# Reading a minibinder interface, mutation by mutation

The target is a DUF1876 domain-containing protein from Streptomyces, and the starting design is a helical minibinder of 74 residues.

Target sequence: MPHTEEWKVRLYLFEEEDRTKARVVLDTGTKQLTGHGAAHRNPVDPDVPEIGDELAAGRALYDLGRQLVEVADRDLERMNSPENGRRAGPSSDRTVPTPEHMRRG

Starting design: SREELAREMLAYMERESGGLMAPFEQRNMRRAILAGNADLVEKGFENFIEDQVPPEEREEARRFLRYHLERLRA

The two are predicted to dock like this:
């Protein structure tokens, strides 16, 4: 039988004079994750506050999504590690060593 | 050349933003660089740093900006 699970997401916008900040909170029932985003109002851009809101919100949602994937990858790595149960740092022999989603360049 | 500067600066911003610069932001920054408008480039890049660069990486990003601004102003 299919199972449906519901997660709650709340997104808050904080509009300041020169920028908008966004915070998005995901509640999975067992964990709470928070994503953040921001967008400055550029003087050469249109005078439409909604653009800053959209950018900040989009960046916060992306930040949250990135964190979710990282959690999933970490959980999978722990399950598939040949050294499962070792208390020393992770060892990635044949599994994907590092998710690139969170790494700089 | 300004084309080279634009390419280098936008590639840096693309990497640091994780692809989250809006197309209009990219076009505006590119236009400012190609026009040699150092003040506008500086302001836009400082805003990018505050919005999208992690605090521990900001000093490096400011050095990158300073280096390219010197070349733009030369």
């Amino acid at each position: 039988m299919p199972h449906t699970e519901e997660w709650k997401v709340r997104l808050y916008l904080f509009e300041e004079e020169d920028r908008t900040k966004a915070r998005v909170v995901l509640d999975t029932g067992t964990k709470q994750l928070t994503g953040h985003g921001a967008a400055h109002r550029n003087p050469v851009d249109p005078d439409v506050p909604e653009i800053g809101d959209e950018l900040a919100a989009g960046r916060a949602l992306y930040d949250l999504g990135r964190q979710l994937v990282e959690v999933a990858d970490r959980d999978l790595e722990r399950m598939n590690s040949p050294e499962n149960g070792r208390r020393a740092g992770p060892s990635s022999d044949r599994t994907v060593p590092t998710p690139e989603h969170m790494r700089r360049g | 050349s300004r084309e080279e500067l634009a390419r280098e600066m936008l590639a840096y911003m693309e990497r640091e933003s994780g692809g989250l610069m809006a197309p209009f932001e990219q076009r505006n920054m590119r236009r400012a660089i190609l026009a040699g408008n150092a003040d506008l480039v500086e302001k836009g890049f400082e805003n990018f740093i505050e919005d999208q660069v992690p605090p521990e990486e900001r000093e490096e990003a400011r050095r990158f900006l300073r280096y390219h601004l010197e070349r733009l102003r030369a």

All structures and outcomes here are predictions from a structural model, plausible but never measured.

The binder sits on the target through a loop and two helices. Leu20 in the loop and Glu25 on helix 2 meet the target's helical Arg59. Also on helix 2, Phe24 rests against target Asp45, Ile51 and Leu55, while Asn28 reaches the target loop at Val44 and Asp45. Along helix 3, binder Leu40 touches that same loop; Asn47, Glu50 and Asp51 gather around His40 on a target strand; and Gln52 leans on target Arg59.

Each step is compared with the current lead, initially the starting design.

## Step 1: E25W

The mutation E25W is predicted to hurt binding badly. Binder Glu25 forms a salt bridge with target Arg59, and with tryptophan in its place there is no reliable bound arrangement. A bulky, neutral ring cannot supply the negative charge that pairs with arginine, which is a likely cause.

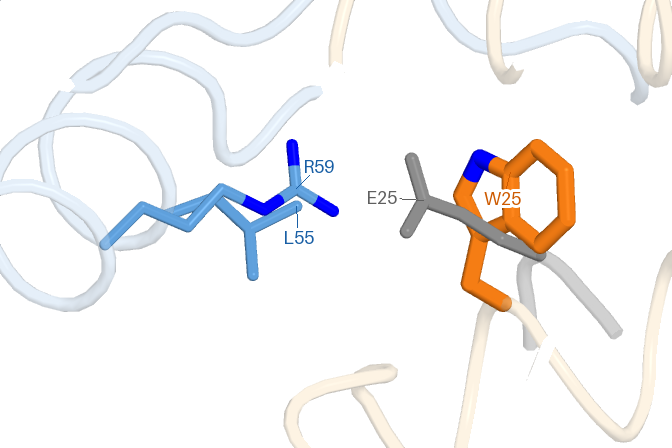
E25W beside target Leu55 and Arg59, with the old side chain gray, the new one orange and target residues blue. Each close-up shows one of several predicted models, with close polar atoms joined by dashes; the text goes by what most predictions agree on, which may be fewer bonds.

## Step 2: E25P

E25P probably makes a far worse binder. The partner for target Arg59 is again removed, and the binder's placement becomes uncertain. Proline may also distort helix 2, but the missing carboxylate is what both replacements have in common.

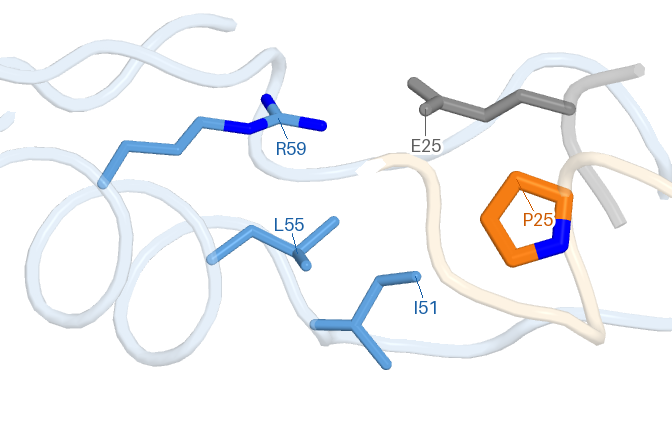
E25P with target Ile51, Leu55 and Arg59.

## Step 3: L20Y and N47L

Against the current lead, the variant with L20Y and N47L ranks lower for predicted binding. Binder Leu20 lies against target Arg59 and Tyr62 and hydrogen-bonds to the arginine through its backbone, while binder Asn47 rests on target His40. The variant has no dependable docking position, and we cannot divide the blame between the larger ring and the loss of a polar amide.

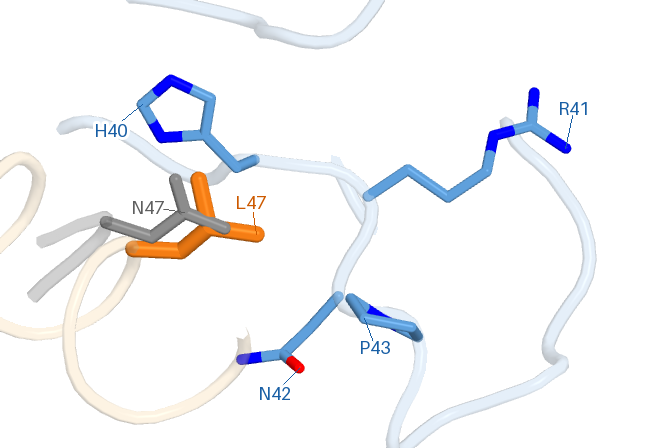
N47L with target His40, Arg41, Asn42 and Pro43.

## Step 4: L20K

L20K pushes predicted binding downward, and the complex is no longer well defined. Lysine would bring a positive charge close to target Arg59, so repulsion is plausible. Taken with the tyrosine variant, this hints that leucine's compact, nonpolar shape suits the surface formed by target Arg59 and Tyr62.

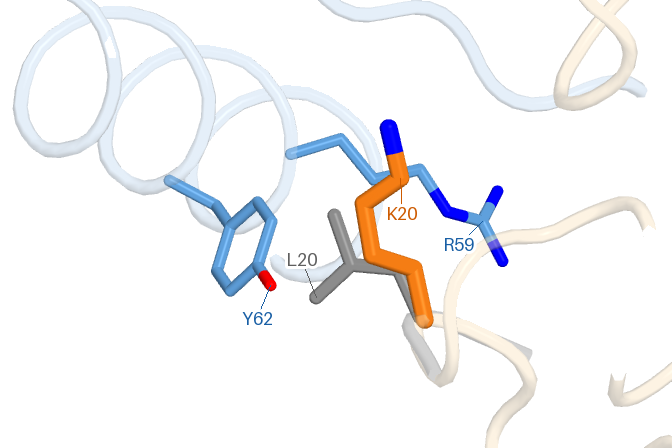
L20K with target Arg59 and Tyr62.

## Step 5: E25M and Q52D

On this prediction, E25M with Q52D would make binding much weaker. Both original binder residues contact target Arg59, and the variant finds no convincing fit. The effects cannot be separated, but an aspartate at binder position 52 apparently does not make up for removing the acid at position 25.

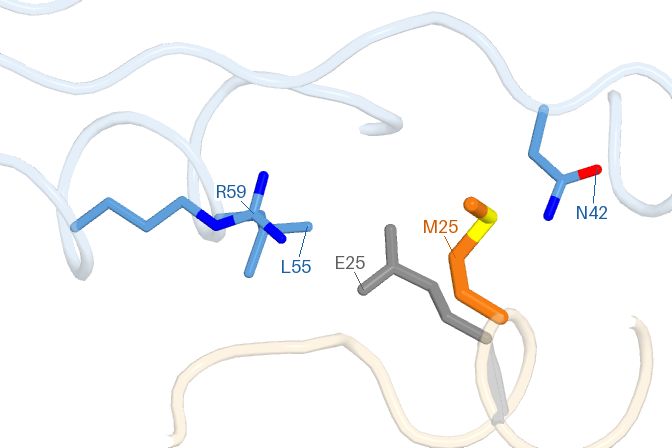
E25M with target Asn42, Leu55 and Arg59.

## Step 6: D51T

The D51T variant is expected to bind far less tightly than the current lead. Binder Asp51 lies along target Ala38, Ala39 and His40, hydrogen-bonding to both the backbone and the side chain of the histidine. With threonine, the binder cannot be placed with confidence. A hydroxyl on a branched side chain probably cannot reproduce the carboxylate's bonding geometry.

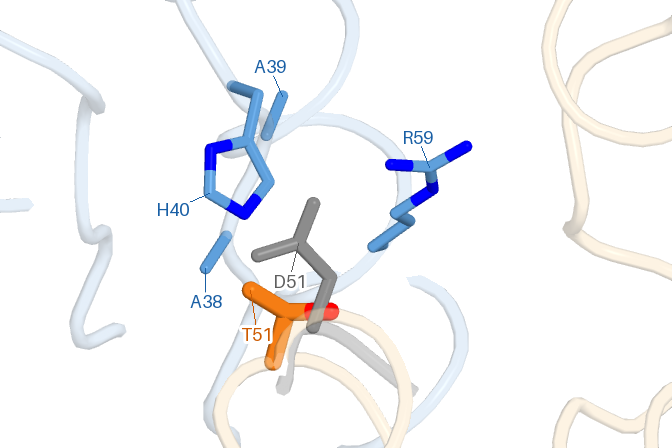
D51T with target Ala38, Ala39, His40 and Arg59.

## Step 7: N28V

N28V neither clearly helps nor hurts modelled binding, so it is not carried forward. Binder Asn28 touches target Val44 and hydrogen-bonds to Asp45, whereas valine only grazes Val44. The binder shifts: its Ala22 meets target Leu55, its Asn47 gains a hydrogen bond to target His40, and its Phe24 leaves target Asp45. These gains and losses may roughly cancel.

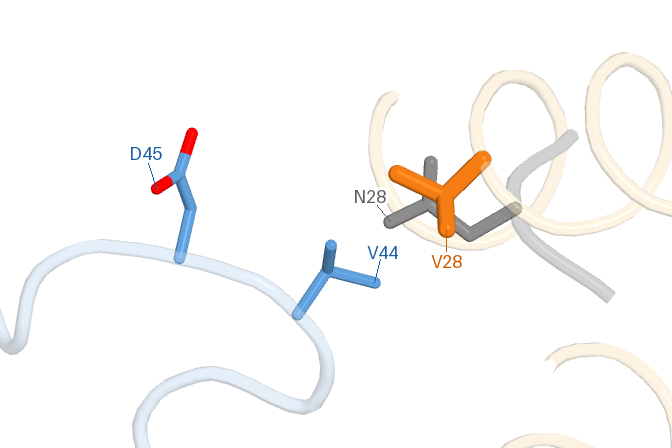
N28V with target Val44 and Asp45.

## Step 8: N47T

The prediction for N47T is a worse binder. Threonine rests on target His40 just as asparagine does, so the differences lie elsewhere. Binder Ala22 gains contact with target Leu55, but binder Phe24 and Asn28 lose their hold on target Asp45, and binder Leu40 parts from target Val44. A looser grip on the target loop may explain the decline.

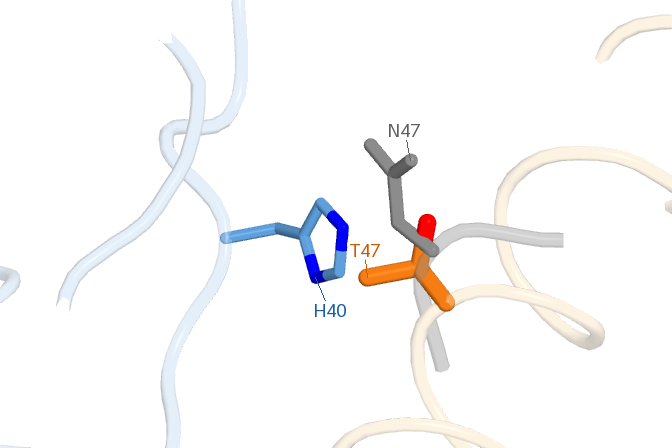
N47T with target His40.

## Step 9: P23S

Compared with the current lead, P23S ranks higher for computed binding and is carried forward. Neither proline nor serine at this position on binder helix 2 makes a lasting contact with the target, so contacts do not explain the gain. One possibility is that removing proline frees the backbone next to binder Phe24.

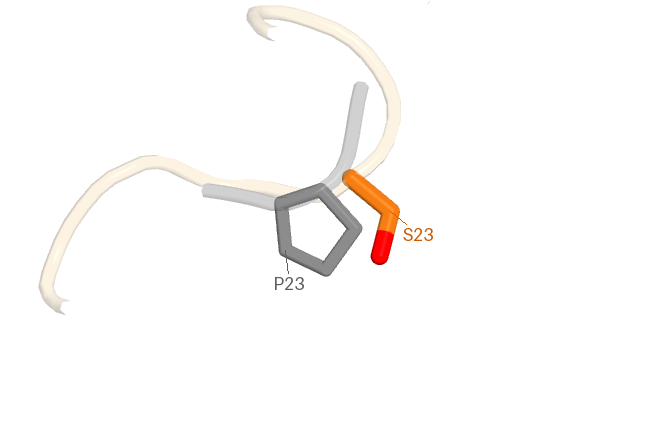
P23S, with no target residue near enough to be drawn.

## Step 10: D51V

D51V sends predicted binding sharply downward, leaving no trustworthy bound structure. Valine has roughly threonine's shape, but its side chain cannot hydrogen-bond to target His40 at all. Nonpolar bulk seems a poor substitute for aspartate, even beside the target's nonpolar Ala38 and Ala39.

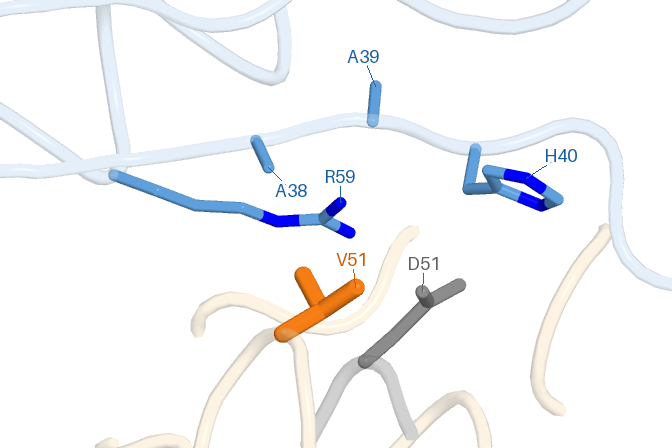
D51V with target Ala38, Ala39, His40 and Arg59.

## Step 11: R31A and G44I

As modelled, R31A with G44I would make binding stronger, and both join P23S in the current lead. Binder position 31 has no persistent target contact before or after. On helix 3, binder Gly44 just brushes target Asn42, while isoleucine lightly touches Pro43 and Val44. Replacing glycine could steady the helix and offer the loop some nonpolar surface, but neither mutation is tested alone, so the credit belongs to the pair.

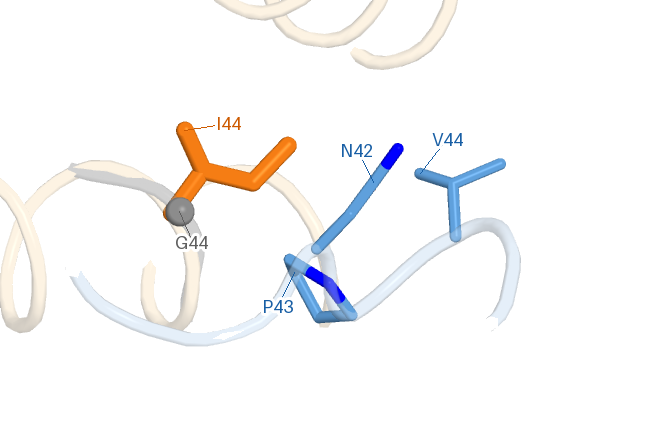
G44I with target Asn42, Pro43 and Val44.

## Step 12: E50Y

The E50Y variant should, by this prediction, bind much less tightly than the current lead. Binder Glu50 makes a salt bridge with target Arg19 and a hydrogen bond with His40. Tyrosine lies against both residues but makes neither polar interaction. Even a new contact between binder Lys43 and target Pro43 does not compensate, which suggests that charge pairing matters more here than covering the surface.

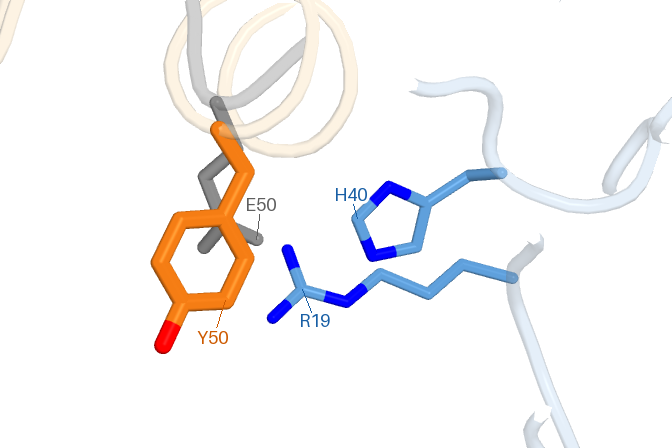
E50Y with target Arg19 and His40.

## Step 13: N28I and D51T

Together, N28I and D51T severely hurt computed binding, and the docking becomes unreliable. In the current lead, binder Asn28 touches target Val44 and hydrogen-bonds to Asn42, while binder Asp51 now adds a salt bridge with target Arg19 to its strand contacts. D51T is the likelier culprit, since it is very damaging alone in step 6, whereas valine at position 28 is tolerated in step 7.

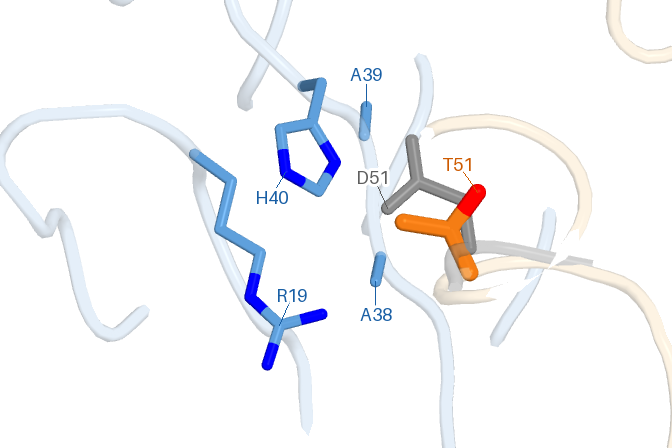
D51T, with the variant laid onto the earlier design's pose, beside target Arg19, Ala38, Ala39 and His40.

## Step 14: L40W and Q52Y

L40W with Q52Y is expected to give a far worse binder. Yet binder Trp40 keeps leucine's contacts with target Pro43 and Val44, and binder Tyr52, like the glutamine in the current lead, touches and hydrogen-bonds to target Arg59.

Elsewhere, binder Phe24 and Asn28 switch from target Asn42 to Asp45, binder Lys43 reaches target Pro43, and binder Ala22 leaves target Leu55. These exchanges do not account for so large a drop. One or both rings may simply fit poorly.

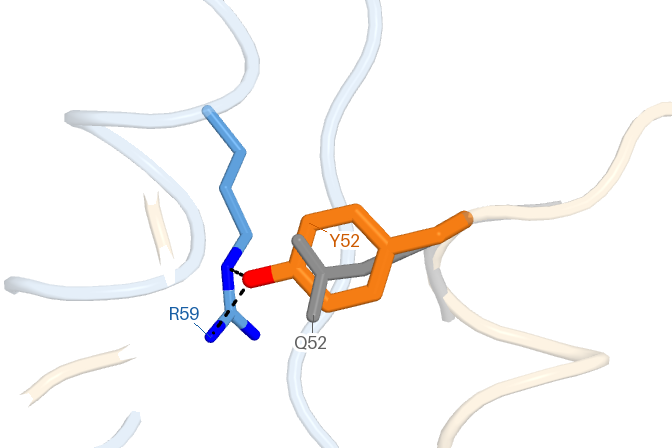
Q52Y with target Arg59.

## Step 15: D51S

Set against the current lead, D51S ranks far lower for predicted binding, with no clear placement on the target. Serine is small and unbranched, so branching alone cannot explain the results at binder position 51. Threonine, valine and serine all lack the carboxylate, which appears necessary for engaging target His40 and Arg19.

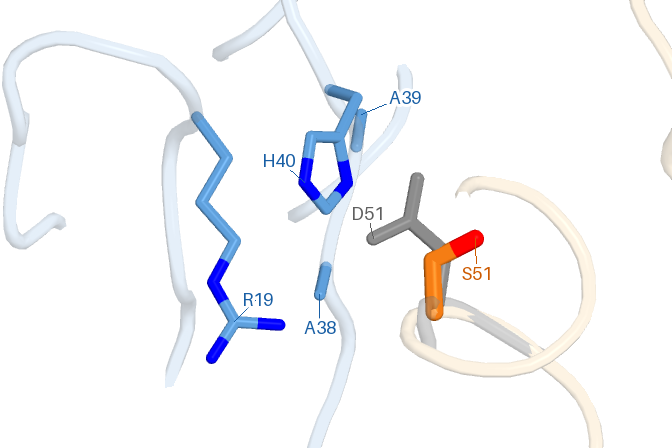
D51S, with the variant overlaid on the earlier design's pose, beside target Arg19, Ala38, Ala39 and His40.

## Step 16: E57D

E57D pushes predicted binding upward and is kept. It shortens an acidic side chain on binder helix 4, which has no sustained target contact in either form. The binder does shift: its Asn28 trades a hydrogen bond with target Asn42 for one with Asp45, and its Lys43 and Ile44 settle against target Pro43 and Asn42, respectively. Binder Phe24 leaves target Asn42, and binder Glu50 loses its hydrogen bond to target His40. Better seating on the target loop may contribute, though how the mutation causes this is unclear.

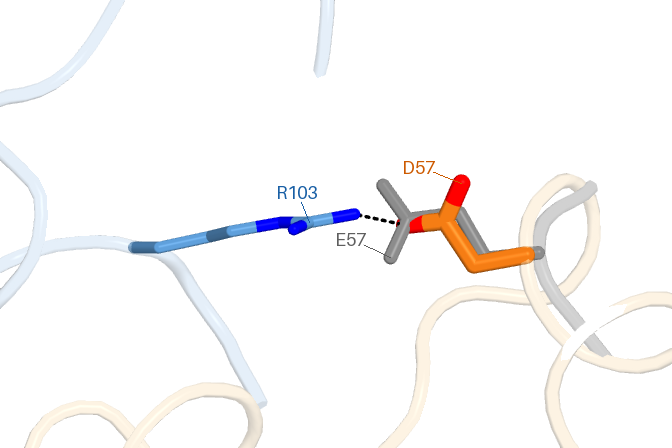
E57D, with the old binder laid onto the new pose, and target Arg103.

## The final design and what the target wants

The best design carries P23S, R31A, G44I and E57D. Its predicted binding is far better than that of the starting design, and its interface is modelled with confidence.

Final design: SREELAREMLAYMERESGGLMASFEQRNMRAAILAGNADLVEKIFENFIEDQVPPEDREEARRFLRYHLERLRA

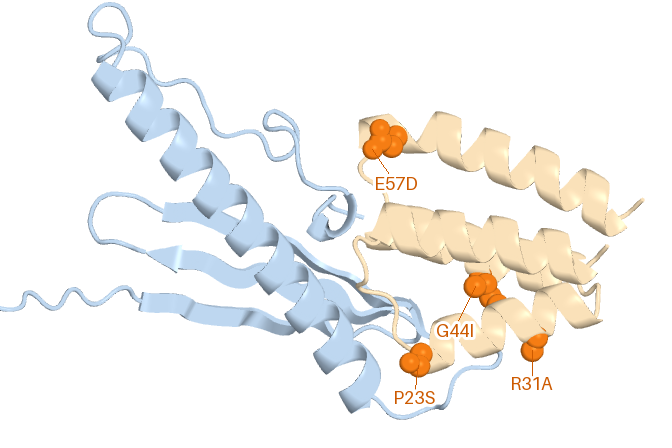
The final complex, with the target pale blue, the binder pale orange and side chains that differ from the start as orange spheres.

The predictions favor acidic binder side chains facing the target's arginines and histidine: Glu25 for Arg59, Glu50 for Arg19, and Asp51 for His40 and Arg19. Every variant that removes one of these acids fares far worse.

Around them, the predictions favor keeping binder Leu20 against target Arg59 and Tyr62, and the amide of binder Asn47 beside target His40 and Asn42. Binder Phe24 covers the target's nonpolar Ile51 and Leu55, although no mutation tests its importance. Binder position 28 is more forgiving and accepts valine. The gains come from positions with little or no initial target contact, with the central residues left intact.

The changes to avoid, on these predictions, are neutral replacements for the key acids, lysine at binder position 20, threonine at 47, and large aromatic rings at 40 and 52 together.